The starting design is an antibody Fv that lies across a helix and the neighbouring strands of a bacterial DUF503 domain-containing protein. All structures here are models, and whether a substitution helps, harms or spares binding is computed rather than measured.

Target sequence: MTAVGLLTVDLQIPGSRSLKSKRKVVKSIVARLRQRFNVAVAEVDYLDKWQRCLIGVSAVSNDARHVDSQLRKALDSIEGMGLAVILDFEIEIL

Starting design: VH: QVQLQQSGPDVVRPGVSVKISCKGSGYTYILKTMHWVKQSHAKSLEWIGVIRLETEVAKYNQKFKGKAAITVDKSSSTAYLELARLTSEDSAIYYCASPVGVTIFFYWGQGTSVTVSS VL: DIVLTQSPATLSVTPGDSVSLSCRASQTIGSFLHWYQQKSHESPRLLIKYADELVSGIPSRFSGSGSGTDFTLSINSVETEDFGMYFCQQAVRLLTTFGAGTKLELK

Structure prediction before any mutation:
């Protein structure tokens, strides 16, 4: 049976004063997540905001506990990077 | 090791404000955020909000917007919870807590009792 | 908000009994559930993270199980130091919520 999960993380990037500086932070976050976990990752909203982004992270597996593990590790990694402030997050198990 | 020390209990009249402190000691550099949790007389725990200590950015449970204000003094590693226009429904024990991860509360203050009496 | 319903509200036992405490979520939360113990006049103490991961320093008589909406905290051979309140917490959102708790007390 296919298991799918979606993590969305609403981030503030304090001190960013341009789209360029925000995008550098977002690109770093996305690259680190892709490198470390078997997940799909993208910025999915607030693309034109200097200090805000919404990042979507999805995992798929035949094992629901593996999906949960990848998403919890991704969330913990975003927090641990210290590059942005988590304003909100949601994990949806499909 | 990390310890969170909260200010002592308060007994106050309705309509005033109270400010509770939570001071970290020990290896406080591992603390990234401080959360506040209310425990009412019914024993329920309610999350109030969080502040990121380095940036001072705060986020609140909507239920507590206008009631609670969370601030931090970075130089003393002290977070504050201010509660405004107190009513008897605000009588509770208030905890500061800091997580491992995002909301897994491993570090807890000892709690601060607030009693609102007429 | 995600509602967590804990049952029973009170559980009266004799030391040496084995017990199970239930937590049910109003929607699926995967394994994103944590368990806390709170003894009288103390702060909460984290016991179990992510449904079944025992926290370092917690006695092995504690274990957790479940996923989705139904979760169980088990205590094998209750000791007198285990009496107190037990709370579950959902962590699928920053707006985290707790169950109302189960009181474990001496029979």
């Amino acid at each position: 049976m296919t298991a799918v999960g979606l993590l969305t993380v609403d981030l503030q990037i304090p001190g960013s004063r341009s789209l360029k500086s925000k995008r550098k932070v977002v690109k770093s976050i996305v690259a680190r997540l892709r490198q470390r976990f078997n997940v799909a990752v993208a910025e999915v909203d607030y693309l034109d905001k200097w200090q805000r982004c919404l990042i979507g992270v999805s995992a798929v597996s035949n094992d629901a506990r593996h999906v949960d593990s990848q998403l919890r590790k991704a969330l913990d990694s975003i927090e641990g990077m210290g590059l942005a402030v988590i304003l909100d997050f949601e994990i949806e198990i499909l | 090791q990390v310890q969170l020390q909260q200010s002592g209990p308060d007994v106050v009249r309705p309509g005033v404000s109270v400010k509770i402190s939570c001071k970290g000691s020990g290896y406080t550099y591992i603390l990234k955020t401080m959360h506040w949790v209310k425990q009412s007389h019914a024993k329920s725990l309610e999350w109030i909000g969080v502040i990121r200590l380095e940036t001072e950015v705060a986020k609140y449970n909507q239920k507590f917007k206008g009631k609670a204000a969370i601030t931090v003094d970075k130089s003393s590693s002290t977070a504050y919870l201010e509660l405004a226009r107190l009513t008897s429904e605000d009588s509770a024990i208030y905890y500061c807590a800091s997580p491992v991860g995002v909301t897994i509360f491993f570090y807890w203050g000892q709690g601060t009792s607030v009693t609102v009496s007429s | 908000d995600i509602v967590l319903t804990q049952s029973p509200a009170t559980l009266s036992v004799t030391p040496g009994d084995s017990v199970s405490l239930s937590c049910r979520a109003s929607q699926t939360i995967g394994s994103f559930l944590h368990w806390y113990q709170q003894k009288s006049h103390e702060s909460p103490r984290l016991l179990i993270k992510y449904a079944d991961e025992l926290v370092s320093g917690i006695p092995s008589r504690f274990s957790g199980s479940g996923s989705g909406t139904d979760f169980t905290l088990s205590i094998n051979s209750v000791e007198t130091e285990d009496f107190g309140m037990y709370f579950c917490q959902q962590a699928v959102r920053l707006l985290t919520t707790f169950g109302a708790g189960t009181k474990l007390e001496l029979k």

Binder residues carry the prefix H: (heavy) or L: (light) and are numbered sequentially along each chain; target residues have no prefix. CDR-L3 follows a target strand, with L:Val92 and L:Leu94 making backbone hydrogen bonds to Ile91 and Phe89. CDR-L1 and CDR-L2 meet the charged helix face formed by Arg65, Asp68 and Arg72. CDR-H2 gathers around Val85, while H:Val102 of CDR-H3 rests against Leu75, Glu79 and Phe89. This design is the initial template, which is replaced only when a mutant improves on it.

Versus the template, the H:K59L/L:F32Q/L:L94V mutant is predicted to be the weaker binder. H:Leu59 still touches Leu87, and L:Val94 trades the backbone bond to Phe89 for one to Asp88. L:Gln32 offers only a hydrogen bond to Asp68, where the phenyl ring covered Asp68, Arg72 and Ile91. Losing that cover is a plausible cost, although the three substitutions act together.

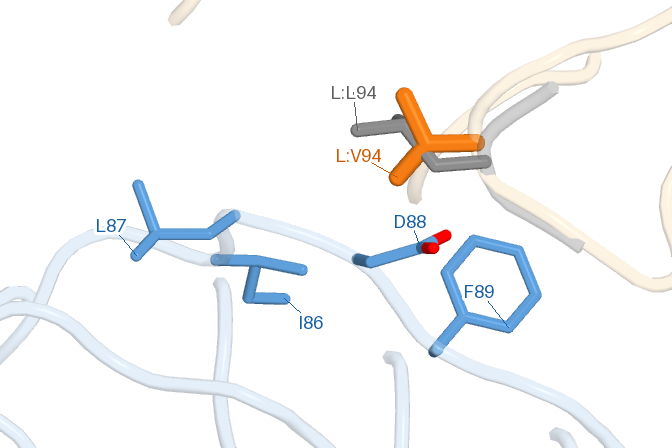
L:L94V beside Ile86, Leu87, Asp88 and Phe89, with the old side chain gray, the new one orange and target residues blue. These views use one predicted model apiece and draw its polar contacts as dashes; a bond that most other predictions lack is treated as absent in the text.

Engineered into the template, H:R52M preserves predicted binding. Methionine gives up the salt bridge to Glu79 but keeps the contact with Val85, suggesting that arginine's charge is dispensable here. The template keeps arginine.

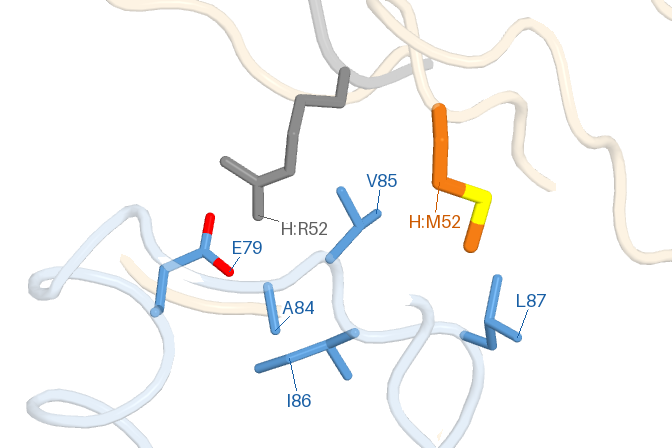
H:R52M near Glu79, Val85 and Leu87.

With H:T55V in place, the binder is expected to hold the target more tightly, and this mutant becomes the template. Both side chains lie against Val85, so the contacts alone do not explain the gain. Valine replaces threonine's hydroxyl with a methyl group, which probably suits a nonpolar neighbour better.

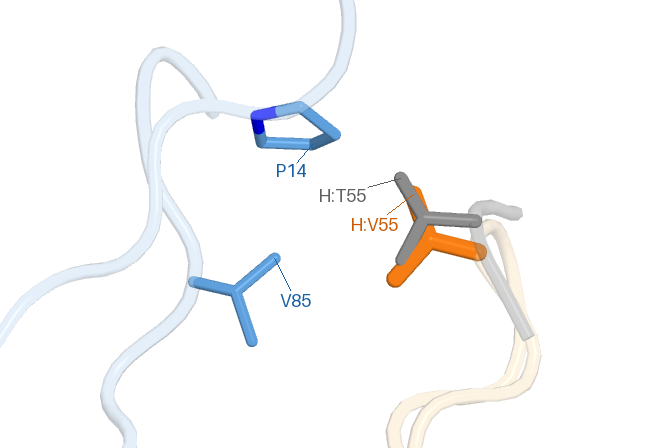
H:T55V beside Pro14 and Val85.

Compared with the new template, H:R52K/L:S31D/L:D52N is computed to bind more weakly. H:Lys52 loses the salt bridge to Glu79, and L:Asn52 loses the one to Arg65. L:Asp31 puts a negative charge beside Asp68, where serine offered a side-chain hydrogen bond. Lost attraction and new repulsion may both contribute.

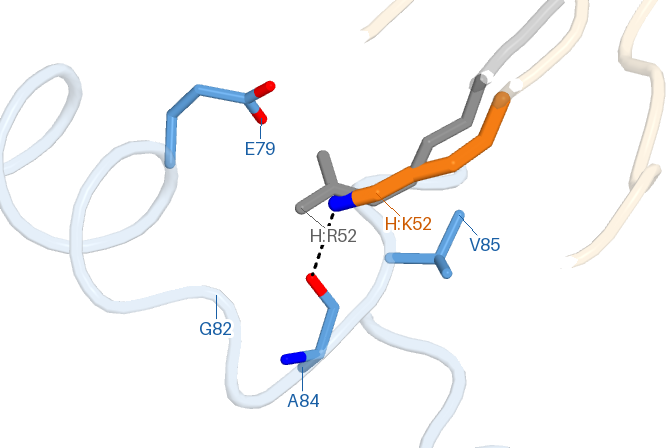
H:R52K near Glu79, Gly82, Ala84 and Val85.

Introducing L:S31N leaves modelled binding about the same, and serine stays. Asparagine gives up the Arg65 contact and the side-chain hydrogen bond to Asp68, but rests against Asp68 and keeps the backbone bond to it. The serine hydroxyl thus appears replaceable.

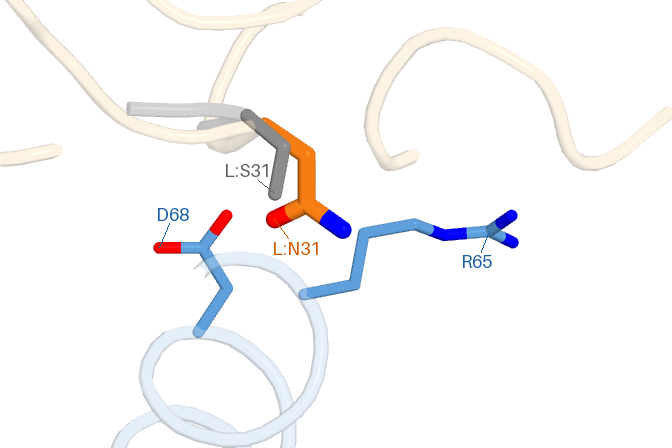
L:S31N beside Arg65 and Asp68.

Carrying L:S31K, the binder is predicted to bind more loosely. The backbone bond to Asp68 survives and the side-chain bond is lost, as with asparagine. Lysine, however, brings a positive charge close to Arg65, making repulsion the likely difference.

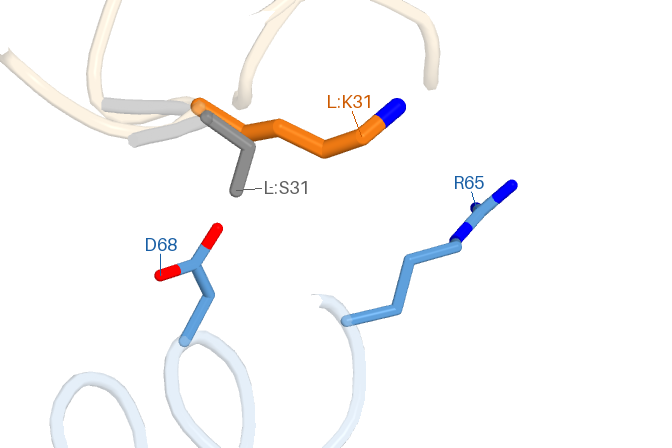
L:S31K beside Arg65 and Asp68.

Against the template, L:G30I/L:Y50L/L:L94W is predicted to be a far weaker binder. L:Ile30 presses on Asp68 and Ile93, which glycine only grazed, and L:Leu50 keeps the Arg72 contact but loses a backbone bond to Arg65. L:Trp94 spreads from Ile86 to Phe89 without the backbone bond to Phe89, while L:Val92 no longer packs against Ile91. The added bulk may unseat CDR-L3 from the strand, but no single substitution can be blamed.

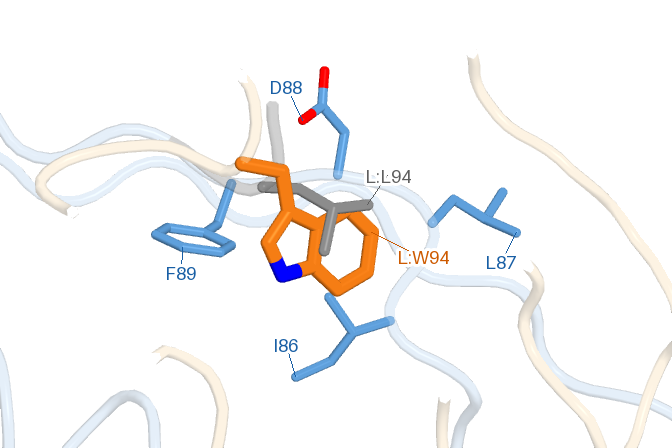
L:L94W along Ile86, Leu87, Asp88 and Phe89.

Built into the template, H:T103Y greatly loosens computed binding. Threonine only brushes Phe89, whereas tyrosine lies against it, and L:Leu94 loses its own packing there. The ring seems to compete with the light chain for the same space.

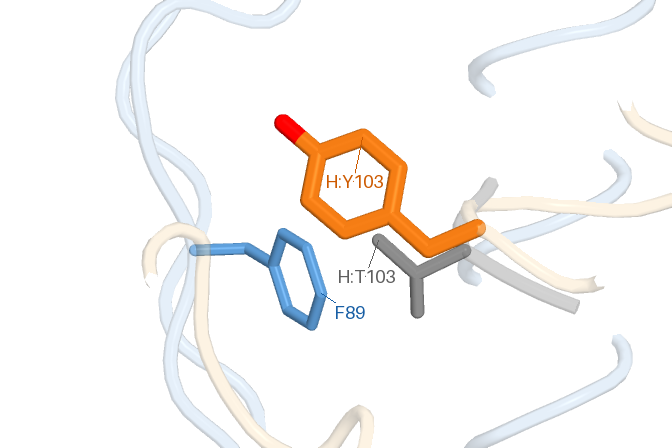
H:T103Y beside Phe89.

Once H:T33S is made, the binder is expected to bind as before, so the template stands. Threonine scarcely reaches Glu79 and serine has no lasting target contact, so the deleted methyl group probably contributes little.

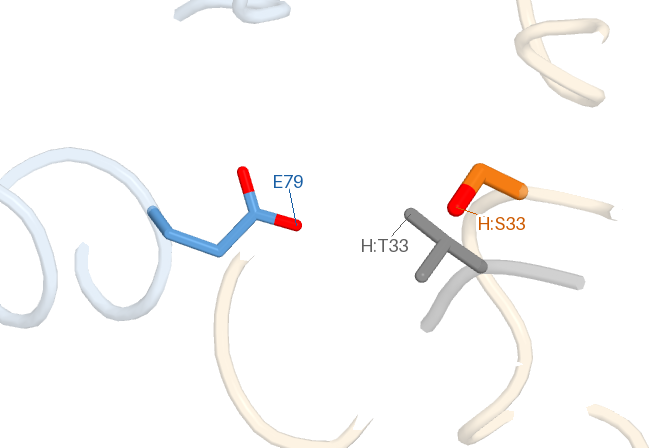
H:T33S near Glu79.

Relative to the template, L:L94V alone gives the stronger predicted binder and is carried forward. Valine stays against Asp88 and Phe89 but loses the backbone bond to Phe89. Elsewhere, L:Ser31 leaves Arg65, H:Arg52 gains packing on Leu87 and a hydrogen bond to its backbone, and H:Glu54 reaches Val85. The smaller side chain may let the heavy chain settle closer. The result also points to the other substitutions as the trouble in the first mutant.

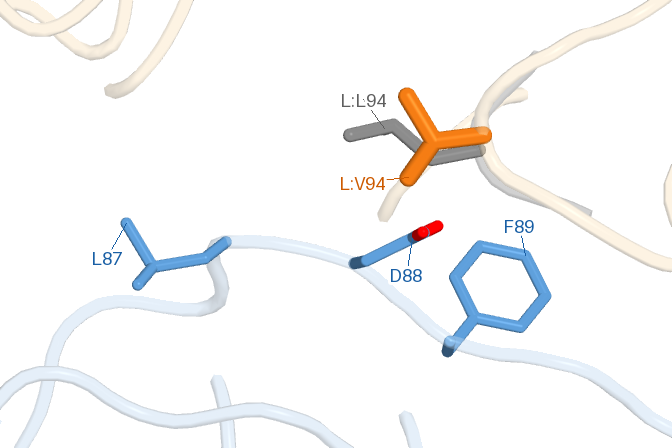
L:L94V beside Leu87, Asp88 and Phe89.

Placed in this template, H:R52M again maintains modelled binding and is not retained. Methionine keeps the Val85 and Leu87 contacts but loses the bond to the Leu87 backbone. Meanwhile H:Lys32 gains a salt bridge to Glu79, and H:Lys59 exchanges its bridge to Asp88 for contact with Leu87. These shifts may roughly cancel.

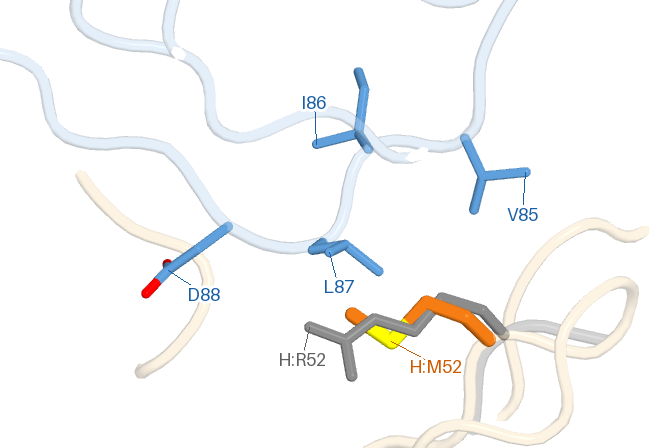
H:R52M along Val85, Ile86, Leu87 and Asp88.

With L:S31T, predicted binding is essentially unchanged, as is the template. Threonine keeps serine's backbone and side-chain hydrogen bonds to Asp68 and adds a contact with Arg65, apparently of little benefit.

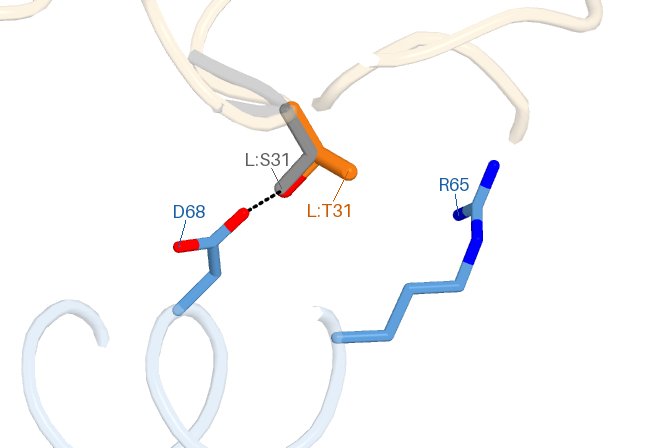
L:S31T beside Arg65 and Asp68.

Versus the template, L:E53W is computed to be an equally good binder and is set aside. The salt bridge to Arg72 gives way to a glancing touch, while H:Lys59 gains packing against Asp88. The bridge seems to be worth little.

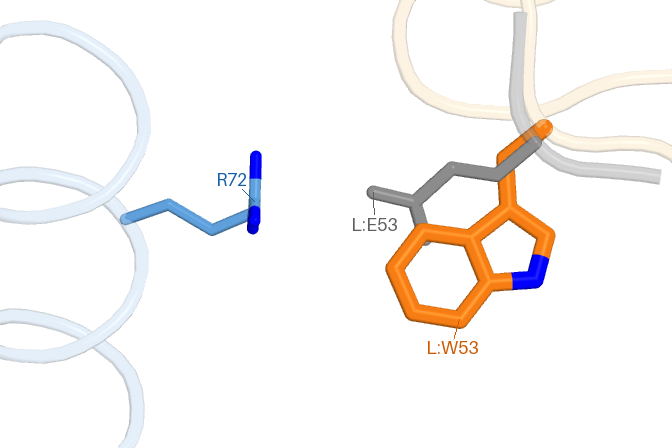
L:E53W near Arg72.

Engineered into the template, L:E53D also preserves predicted binding, and glutamate stays. The shorter aspartate makes no stable target contact, supporting the view that the Arg72 bridge is optional. Surface ion pairs often barely repay the cost of shedding water.

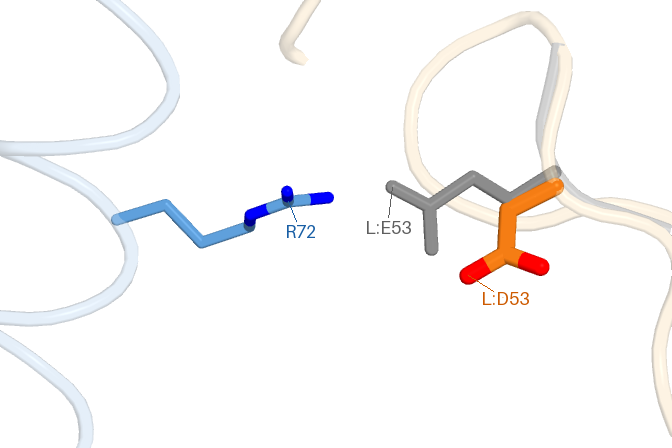
L:E53D near Arg72.

With L:S31I/L:A91V/L:V94L in place, the binder is predicted to bind more tightly, and the mutant becomes the template. L:Ile31 replaces serine's side-chain hydrogen bond with packing against Arg65 and Asp68, keeping the backbone bond to Asp68. L:Val91, like alanine, only skims Phe89. Restored L:Leu94 regains the backbone bond to Phe89, and H:Val102 adds one to Asp76. Because valine earlier outperformed leucine at L:94, either the preference depends on its surroundings or the other substitutions outweigh the reversion.

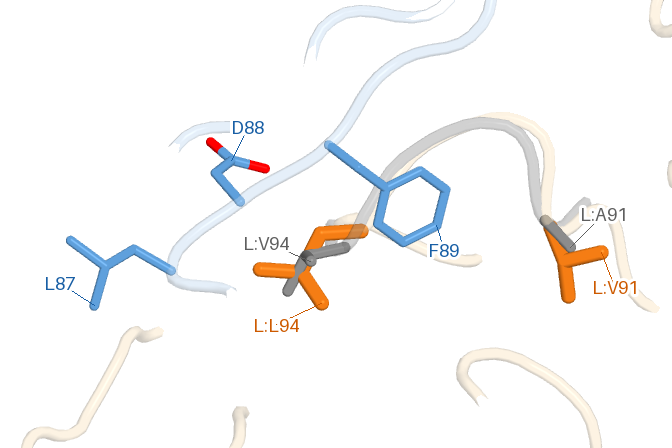
L:V94L and L:A91V near Leu87, Asp88 and Phe89.

This mutant is the best design overall. It differs from the start by H:T55V/L:S31I/L:A91V and is predicted to bind far better, with a confidently modelled interface.

Final design: VH: QVQLQQSGPDVVRPGVSVKISCKGSGYTYILKTMHWVKQSHAKSLEWIGVIRLEVEVAKYNQKFKGKAAITVDKSSSTAYLELARLTSEDSAIYYCASPVGVTIFFYWGQGTSVTVSS VL: DIVLTQSPATLSVTPGDSVSLSCRASQTIGIFLHWYQQKSHESPRLLIKYADELVSGIPSRFSGSGSGTDFTLSINSVETEDFGMYFCQQVVRLLTTFGAGTKLELK

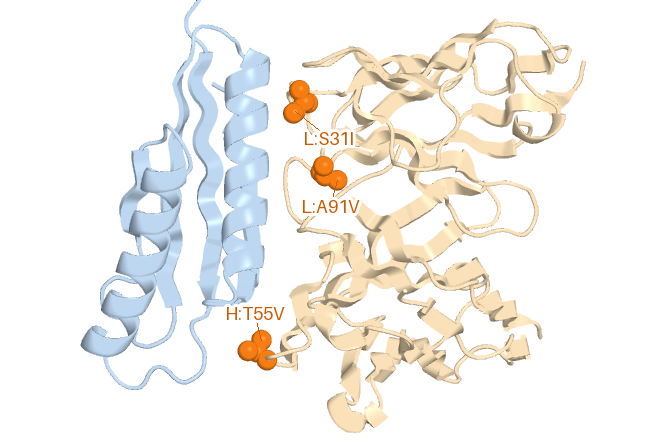
The final complex, with the target pale blue, the binder pale orange and side chains that differ from the start as orange spheres.

For this target, the predictions favor compact nonpolar side chains over the strands: valine at H:55 against Val85, and valine or leucine, depending on context, at L:94 beside Phe89. H:52 can be arginine or methionine, both of which reach Val85 and Leu87. On the helix, they favor an uncharged residue at L:31 next to Arg65 and Asp68, with isoleucine in the best combination, while L:53 is permissive. The best model also retains the ring of L:Phe32, the packing of H:Val102, the backbone pairing of L:Val92 with Ile91, and salt bridges from L:Asp52 to Arg65 and L:Arg93 to Glu90, though none is tested alone. The predictions disfavor lysine at L:31 and tyrosine at H:103. On the weaker evidence of combined substitutions, they also argue against aspartate at L:31 and tryptophan at L:94.